Researcher: The target is a bacterial N-acetyltransferase domain-containing protein: MHRLRAAETGDIEAMTDLLLRHGPNPWNHLPEEGVRAHLRAIADGEVRAVLAERDDRLLGFASFRRTEDFAHYQPQRADAPRAYICEAVVHPAAAGQGLGSALLEAVLAQLADEGIEDVYIDRHEENLASAGMMRKAGFVELETYADPARRPNGSGRSTVCHRNLSLQRRAVR

The starting design is an 82-residue minibinder: MYGETVEELFDLLGLTPDQRRRQREEASYFVAGLRRYPRRAERVAAMGDTLDGNRDRGHLALERAHFPKRLARIRRRAKRED

A model of the two together, with the target as the first chain:
Amino acid sequence: MHRLRAAETGDIEAMTDLLLRHGPNPWNHLPEEGVRAHLRAIADGEVRAVLAERDDRLLGFASFRRTEDFAHYQPQRADAPRAYICEAVVHPAAAGQGLGSALLEAVLAQLADEGIEDVYIDRHEENLASAGMMRKAGFVELETYADPARRPNGSGRSTVCHRNLSLQRRAVR
Amino acid sequence: MYGETVEELFDLLGLTPDQRRRQREEASYFVAGLRRYPRRAERVAAMGDTLDGNRDRGHLALERAHFPKRLARIRRRAKRED
């Protein structure tokens, strides 16, 4: 059984190794120095993450941050704080066990405790595994849009999804 | 901060004083998003082929594509008095 916990500065090296080795795929362009810079921001608190581990072995993580983007989808709450889930990766040896959705749900629970009501995530339009993972975590698809820089293969488009946490924020976890 | 940018947008749209009052009450956050766009676009343009830069470029383009809908909404609300 895996354990979920908040990532700390000491986890950055292992997270970087995992994402660089197992994150790249036809659906997600991951420039190496960009990955390193993204995860180094955990030390500053600008990027945060939940990770999954078993026997001190990192099995996966989901990183997230606050964002000012997506106000056009929440016109009634445009000034309310909101978050974006940046990267999610699961080690292949732990694949197919629902760990991806569990990581997303743990991020959502953390954000709800902080008073965040709106959370966004996106994926390559054609990435069906990510679509299933996001749907299991309660995300609803909003829009598909051209995104060739991140999606060099297939349709060249991203699908952005949204989760509203108003009811979940009020409930005890 | 909001009021200054909002009044400039209202000038560009040609809104009457009554229309402006209603927009301040109903749609201020649409206008606030439009005000922030140029600064965000400038910041993103300075970023290179980085993980965050590519993501922010996509999200900014998405926001820009919604500008016609935001303007149409402001115009419709302003015209409901007619």
């Amino acid at each position: 059984m895996h354990r979920l916990r908040a990532a700390e500065t000491g986890d950055i090296e292992a997270m970087t190794d995992l994402l660089l080795r197992h994150g790249p795929n036809p659906w997600n362009h991951l420039p190496e120095e960009g990955v390193r810079a993204h995860l180094r921001a955990i030390a500053d608190g600008e990027v945060r993450a939940v990770l999954a581990e078993r026997d001190d072995r990192l099995l996966g993580f989901a990183s997230f941050r606050r964002t000012e983007d997506f106000a056009h989808y929440q016109p009634q709450r445009a000034d309310a704080p909101r978050a974006y889930i940046c990267e999610a990766v699961v080690h292949p040896a732990a694949a197919g066990q629902g760990l991806g959705s569990a990581l997303l749900e743990a991020v959502l629970a953390q954000l709800a405790d902080e008073g965040i009501e709106d959370v966004y995530i996106d994926r390559h339009e054609e990435n069906l595994a990510s679509a299933g993972m996001m749907r299991k975590a309660g995300f609803v698809e909003l829009e598909t849009y051209a995104d060739p820089a991140r999606r060099p293969n297939g349709s060249g488009r991203s699908t952005v999804c949204h989760r509203n946490l108003s009811l979940q924020r009020r409930a005890v976890r | 901060m909001y009021g200054e940018t909002v009044e400039e947008l209202f000038d560009l749209l040609g809104l009457t004083p009554d229309q402006r009052r209603r927009q301040r009450e109903e749609a201020s956050y649409f206008v606030a998003g439009l005000r922030r766009y140029p600064r965000r676009a400038e910041r993103v343009a300075a970023m290179g082929d980085t993980l965050d830069g590519n993501r922010d470029r996509g999200h900014l383009a998405l926001e820009r594509a919604h500008f016609p809908k935001r303007l149409a909404r402001i115009r419709r609300r302003a015209k409901r008095e007619d």

How does it sit?

Modeller: All structures and outcomes here are computed, not measured. The binder's third helix supplies most contacts: Leu51 rests against target Gly34, Val35, His38 and Glu87, while binder His59, Leu62 and His66 meet a largely aromatic surface. From the second helix, Tyr29 touches a target loop and Arg40 forms a salt bridge with target Asp69.

Researcher: What comes of giving the binder arginine in place of Tyr29 and lysine in place of Glu42?

Modeller: A large predicted loss. Tyr29 lies against target Pro75 and Ala78, while Glu42 has no stable contact. The variant cannot be placed reliably, so its contacts are unknown.

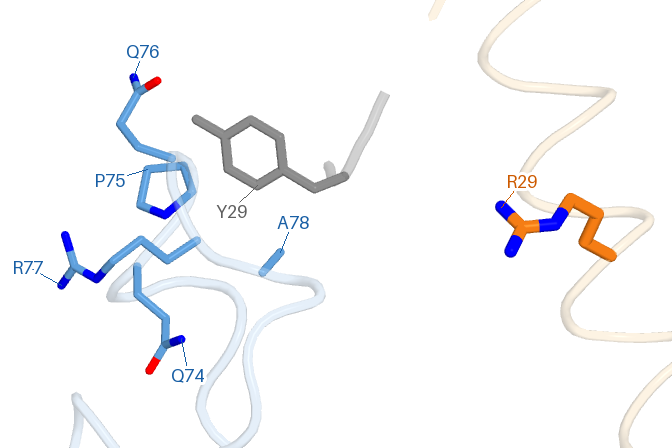
Arginine in place of Tyr29, overlaid on the baseline pose near target Pro75 and Ala78, with the old side chain gray, the new orange and the target blue. Throughout, dashed lines are the polar contacts of just the one model drawn; a bond that most other predictions lack is treated as absent in the text.

Researcher: Aspartate in place of Tyr29, with isoleucine in place of Asp49?

Modeller: Predicted affinity is far lower, with no dependable pose. The tyrosine ring goes again, along with an aspartate that grazes target His29 and Pro31.

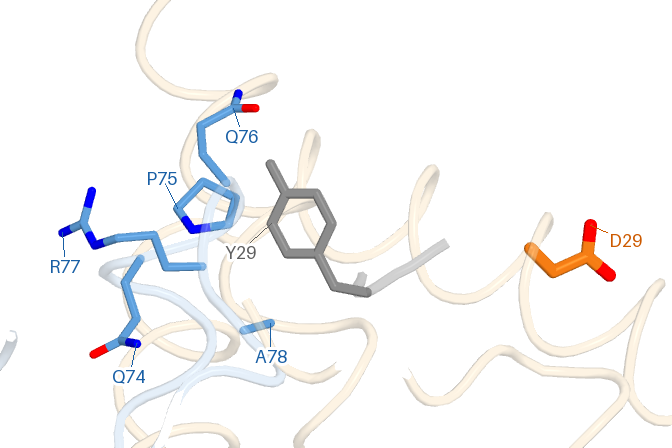
Aspartate in place of Tyr29, overlaid near target Pro75 and Ala78.

Researcher: Tyrosine in place of Arg40, and threonine in place of His66?

Modeller: This is predicted to be strongly deleterious, and the pose is uncertain. It removes the salt bridge to target Asp69 and a histidine that touches target His72 and hydrogen-bonds to Glu143. Either could matter.

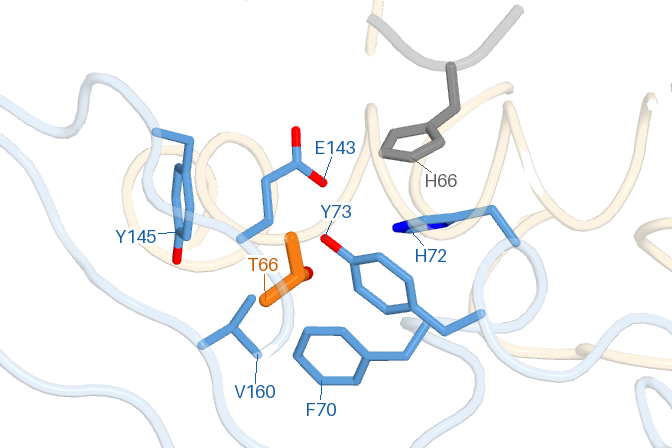
Threonine in place of His66, overlaid near target His72 and Glu143.

Researcher: Arginine in place of Tyr29, now with tyrosine in place of Phe30?

Modeller: A large predicted loss, without a settled pose. Phe30 has no lasting target contact, and a tyrosine there apparently cannot make up for the one removed next door.

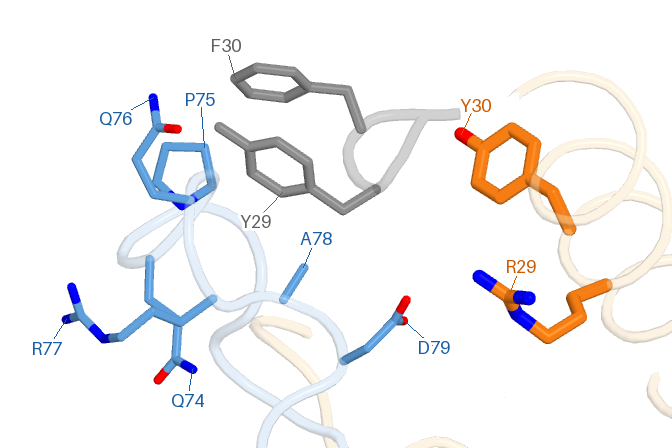
Arginine and tyrosine in place of Tyr29 and Phe30, overlaid near target Gln74 through Asp79.

Researcher: Histidine in place of Tyr2, and valine in place of Tyr29?

Modeller: Predicted affinity is much lower, and placement is unreliable. Tyr2 has no steady partner on the target. Valine is hydrophobic but may be too short to cover the target loop as Tyr29 does.

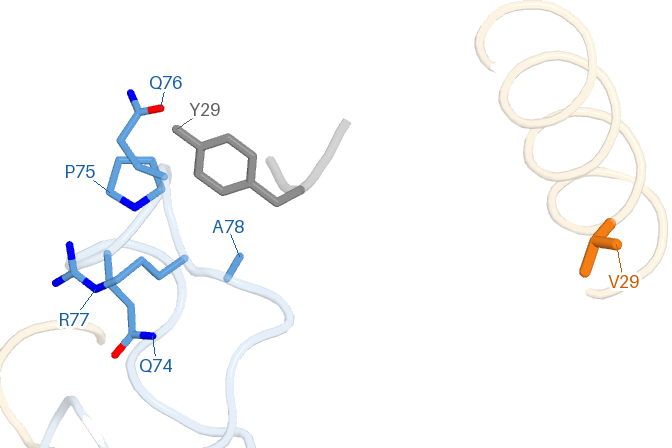
Valine in place of Tyr29, overlaid near target Pro75 and Ala78.

Researcher: Glutamate in place of Asp18, and arginine in place of Ala65?

Modeller: A large predicted gain, and this becomes the baseline. Neither residue at 18 engages the target, and binder Arg65 only brushes target Tyr145 and Ala146, where alanine had no steady contact. Elsewhere, binder Glu26 takes over target Pro75, binder Tyr29 reaches target Asp79, and binder Leu62 adds target His72. Glutamate generally suits helices better than aspartate, which may help, but neither mutation can be credited alone.

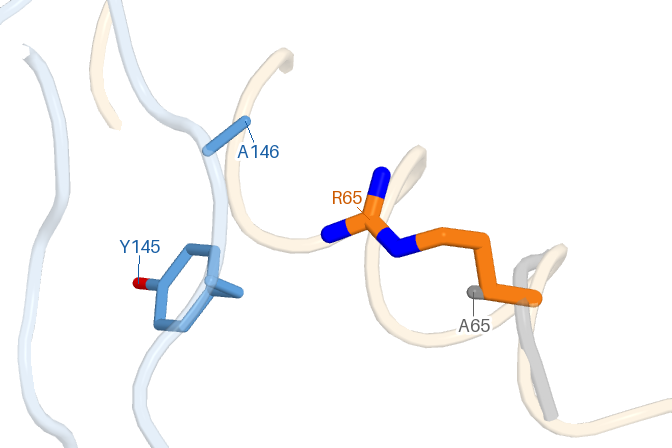
Arginine in place of Ala65, beside target Tyr145 and Ala146.

Researcher: Tyrosine in place of His59, and lysine in place of His66?

Modeller: A large predicted loss, with no trustworthy pose. His59 nestles against target Phe70 and Tyr84 and hydrogen-bonds to Asp69 and Asp122. Tyrosine may be too long for that site, and lysine lacks the ring that His66 sets against target His72.

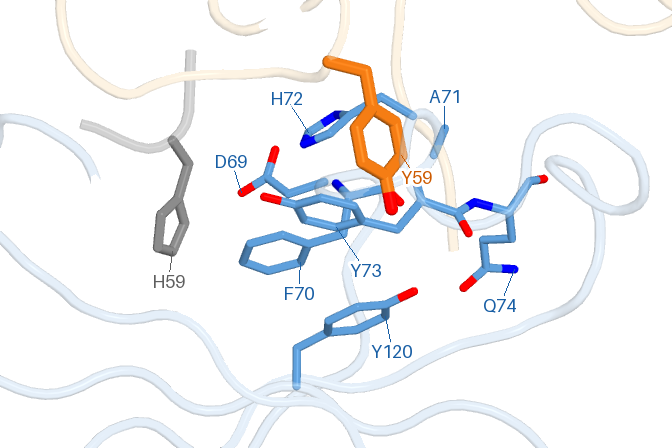
Tyrosine in place of His59, overlaid near target Asp69 and Phe70.

Researcher: Phenylalanine in place of Leu51, and serine in place of Asp52?

Modeller: The pair is predicted to be strongly deleterious, leaving the pose unresolved. A rigid ring may fit poorly where leucine meets target Gly34 and Val35, and serine may not keep Asp52's hydrogen bond to target His38.

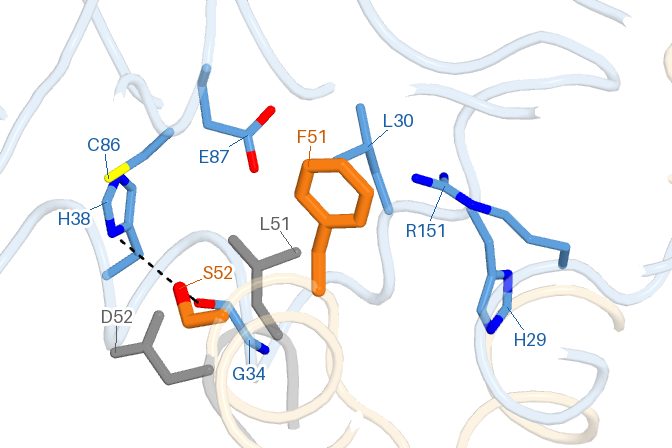
Phenylalanine and serine in place of Leu51 and Asp52, near target Gly34, His38 and Glu87.

Researcher: Arginine in place of Tyr29, with tyrosine in place of Leu51?

Modeller: Predicted affinity is far lower, and no clear pose emerges. This round alters two packing sites together: Tyr29's, now along target Gln76 through Asp79, and Leu51's against the target helix.

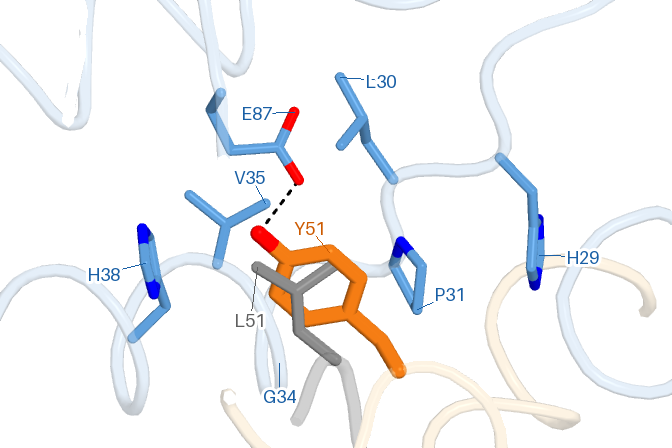
Tyrosine in place of Leu51, near target Gly34, Val35 and His38.

Researcher: Histidine in place of Glu26, and tryptophan in place of Leu51?

Modeller: A large predicted loss. Tryptophan hydrogen-bonds to the backbone of target His29 and reaches Leu30 and Pro31, but gives up Val35. Binder position 26 leaves target Pro75 and only skims Gln76, to which binder Arg73 loses its hydrogen bond. The new contacts seem not to repay those lost.

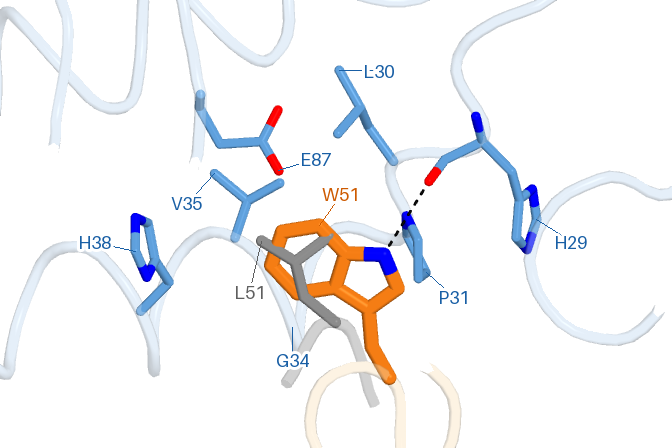
Tryptophan in place of Leu51, among target His29, Leu30, Pro31 and His38.

Researcher: Glutamine in place of Glu4, and arginine in place of Lys79?

Modeller: This round is predicted to be beneficial, and both mutations join the baseline. Neither position holds the target before or after, so direct contacts do not explain it. Elsewhere, binder Asp52 replaces Leu51 in packing against target His38, and binder Glu63 meets target His72.

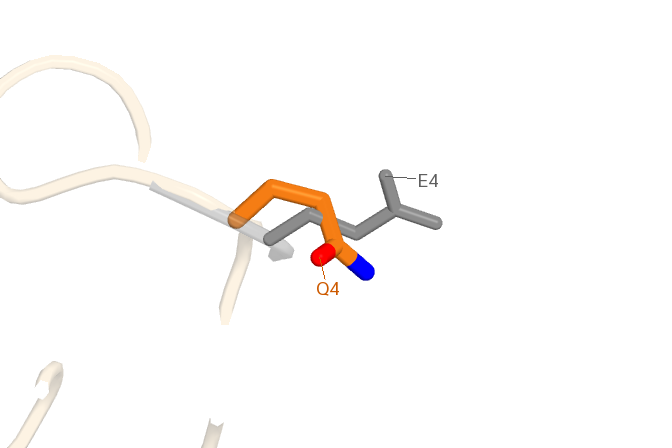
Glutamine in place of Glu4, with no target residue close enough to draw.

Researcher: Glutamine in place of Asn54, and lysine in place of Arg73?

Modeller: Predicted affinity is lower. Position 54 remains marginal, near target Arg150. Arg73 leans on target Pro75 and hydrogen-bonds to Gln76, while lysine does neither, suggesting that charge alone is insufficient. Binder Glu26 also loses target Pro75, and binder Tyr29 its hydrogen bond to target Asp79.

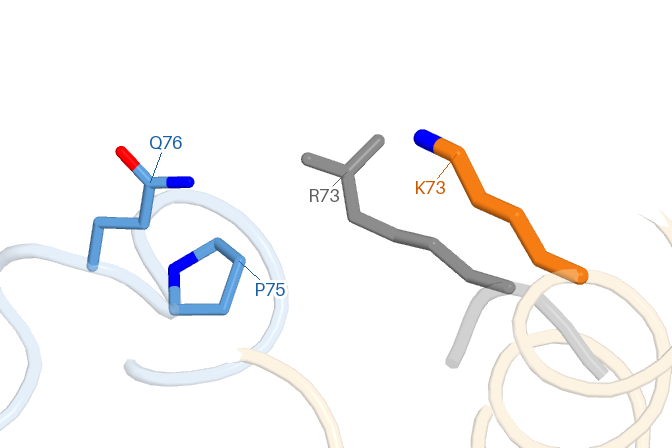
Lysine in place of Arg73, near target Pro75 and Gln76.

Researcher: Histidine in place of Tyr29, and leucine in place of His66?

Modeller: A large predicted loss, with the placement in doubt. Histidine's smaller ring may not span the target loop to Asp79, and leucine's side chain cannot hydrogen-bond to target Glu143.

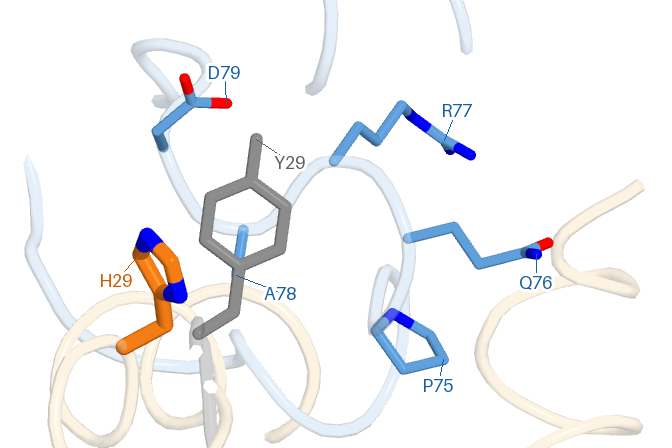
Histidine in place of Tyr29, overlaid near target Pro75 through Asp79.

Researcher: Valine in place of Arg36, and arginine in place of His59?

Modeller: This is predicted to be deleterious. Arg59 keeps histidine's packing and forms salt bridges with target Asp69 and Asp122, but approaches the target's positive Arg150. Valine forfeits Arg36's salt bridge to target Glu68, and binder Asp52 lets go of target His38. These costs may outweigh the new bridges.

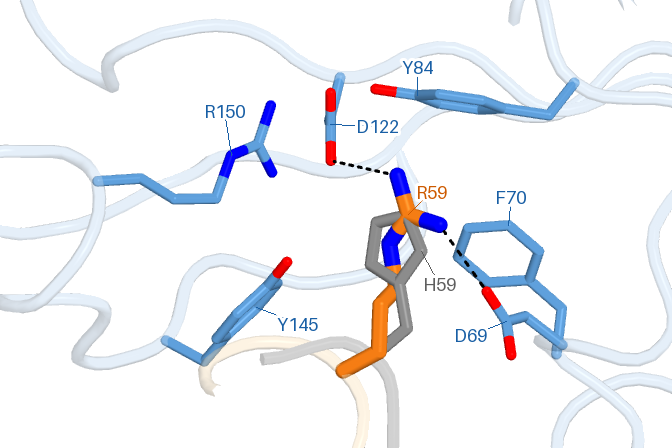
Arginine in place of His59, among target Asp69, Tyr84, Asp122 and Arg150.

Researcher: Glycine in place of Pro38, and tryptophan in place of Arg70?

Modeller: Predicted affinity is much lower. Tryptophan extends arginine's contact with target His72 to Ala71 and Pro75, but despite other added contacts, the salt bridge to target Glu68 and hydrogen bond to His38 disappear. Binder position 38 has no steady contact either way, though glycine might loosen the second helix.

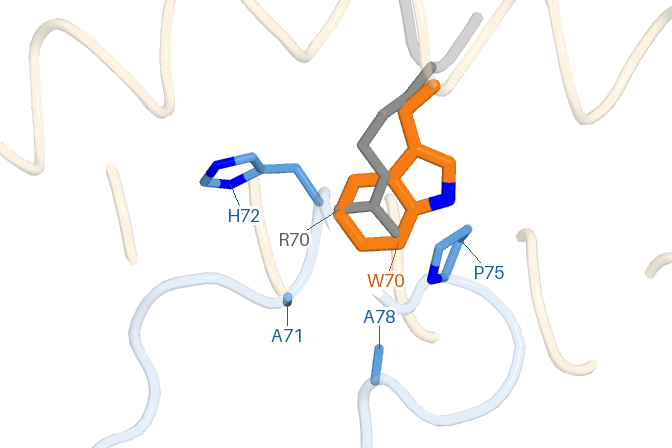
Tryptophan in place of Arg70, beside target Ala71, His72 and Pro75.

Researcher: Tyrosine in place of Arg55, with leucine in place of His66?

Modeller: A large predicted loss, with no reliable pose. Arg55 lies against target Tyr84 and Arg150, close to the target's own Arg65. Any relief of charge repulsion may be outweighed by disturbing that packing or losing the bond to target Glu143.

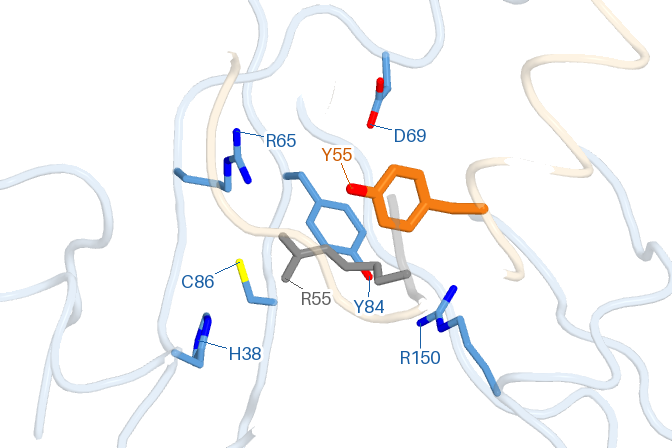
Tyrosine in place of Arg55, overlaid near target Arg65, Tyr84 and Arg150.

Researcher: Tyrosine in place of Leu51, and valine in place of Leu62?

Modeller: These are predicted to be strongly deleterious, and the pose is undetermined. Tyrosine may crowd leucine's site, now target Leu30, Gly34 and Val35, while valine may fall short of target His72, Tyr73 and Tyr145.

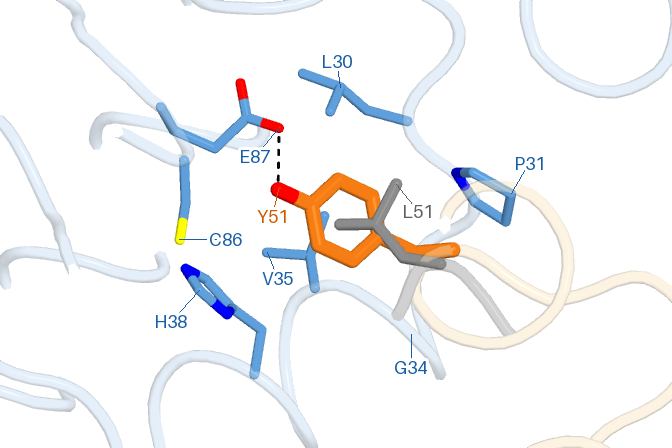
Tyrosine in place of Leu51, near target Leu30, Gly34 and Val35.

Researcher: Aspartate in place of Tyr29, and glutamate in place of Leu51?

Modeller: Predicted affinity is far lower. Asp29 keeps packing only against target Ala78 and sits near Asp79; Glu51 keeps only target Leu30 and sits near Glu87. Reduced packing and repulsion between acids probably both contribute.

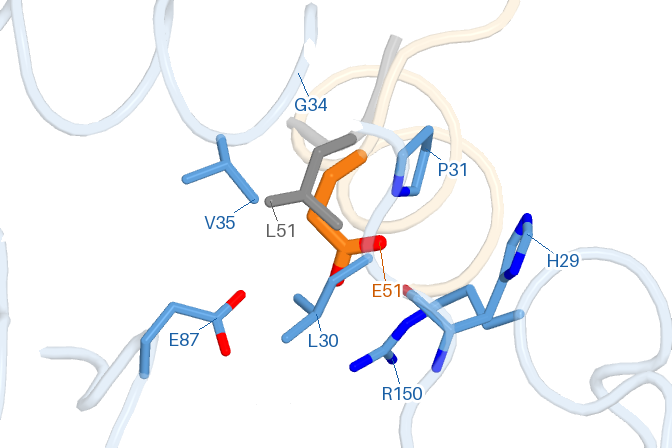
Glutamate in place of Leu51, near target Leu30 and Glu87.

Researcher: Which design is best overall?

Modeller: The one carrying Gln4, Glu18, Arg65 and Arg79, a large predicted gain over the start with a confidently modelled interface: MYGQTVEELFDLLGLTPEQRRRQREEASYFVAGLRRYPRRAERVAAMGDTLDGNRDRGHLALERRHFPKRLARIRRRARRED

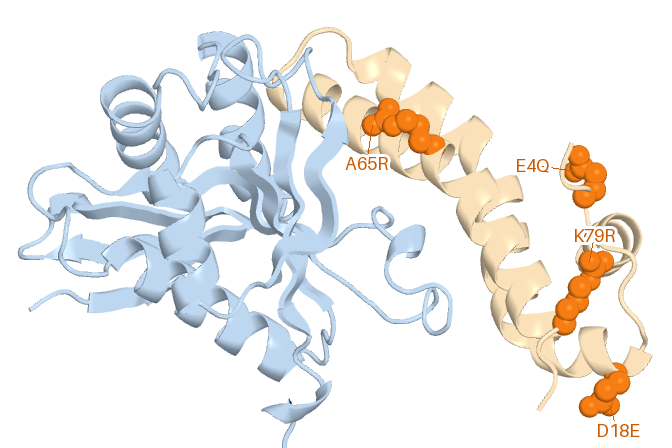
The final complex, with the target pale blue, the binder pale orange and the mutated side chains as orange spheres.

Researcher: What does this target want from a binder?

Modeller: Mutations always come in pairs here, so single-position preferences are inferences. The predictions favor tyrosine at binder position 29 to cover the target loop around Ala78, and leucines at 51 and 62 for hydrophobic packing. They favor histidines at 59 and 66, whose compact rings meet aromatic residues while hydrogen-bonding to acids. Around these, they favor keeping binder Arg36 and Arg40 opposite target Glu68 and Asp69, binder Asp52 at target His38, and binder Arg73 at target Gln76.

They disfavor replacing Tyr29 or either histidine, putting aromatic bulk at 51, and setting acids beside target Asp79 and Glu87. The predicted gains come from mutations at or beyond the edge of the interface that leave its central side chains in place.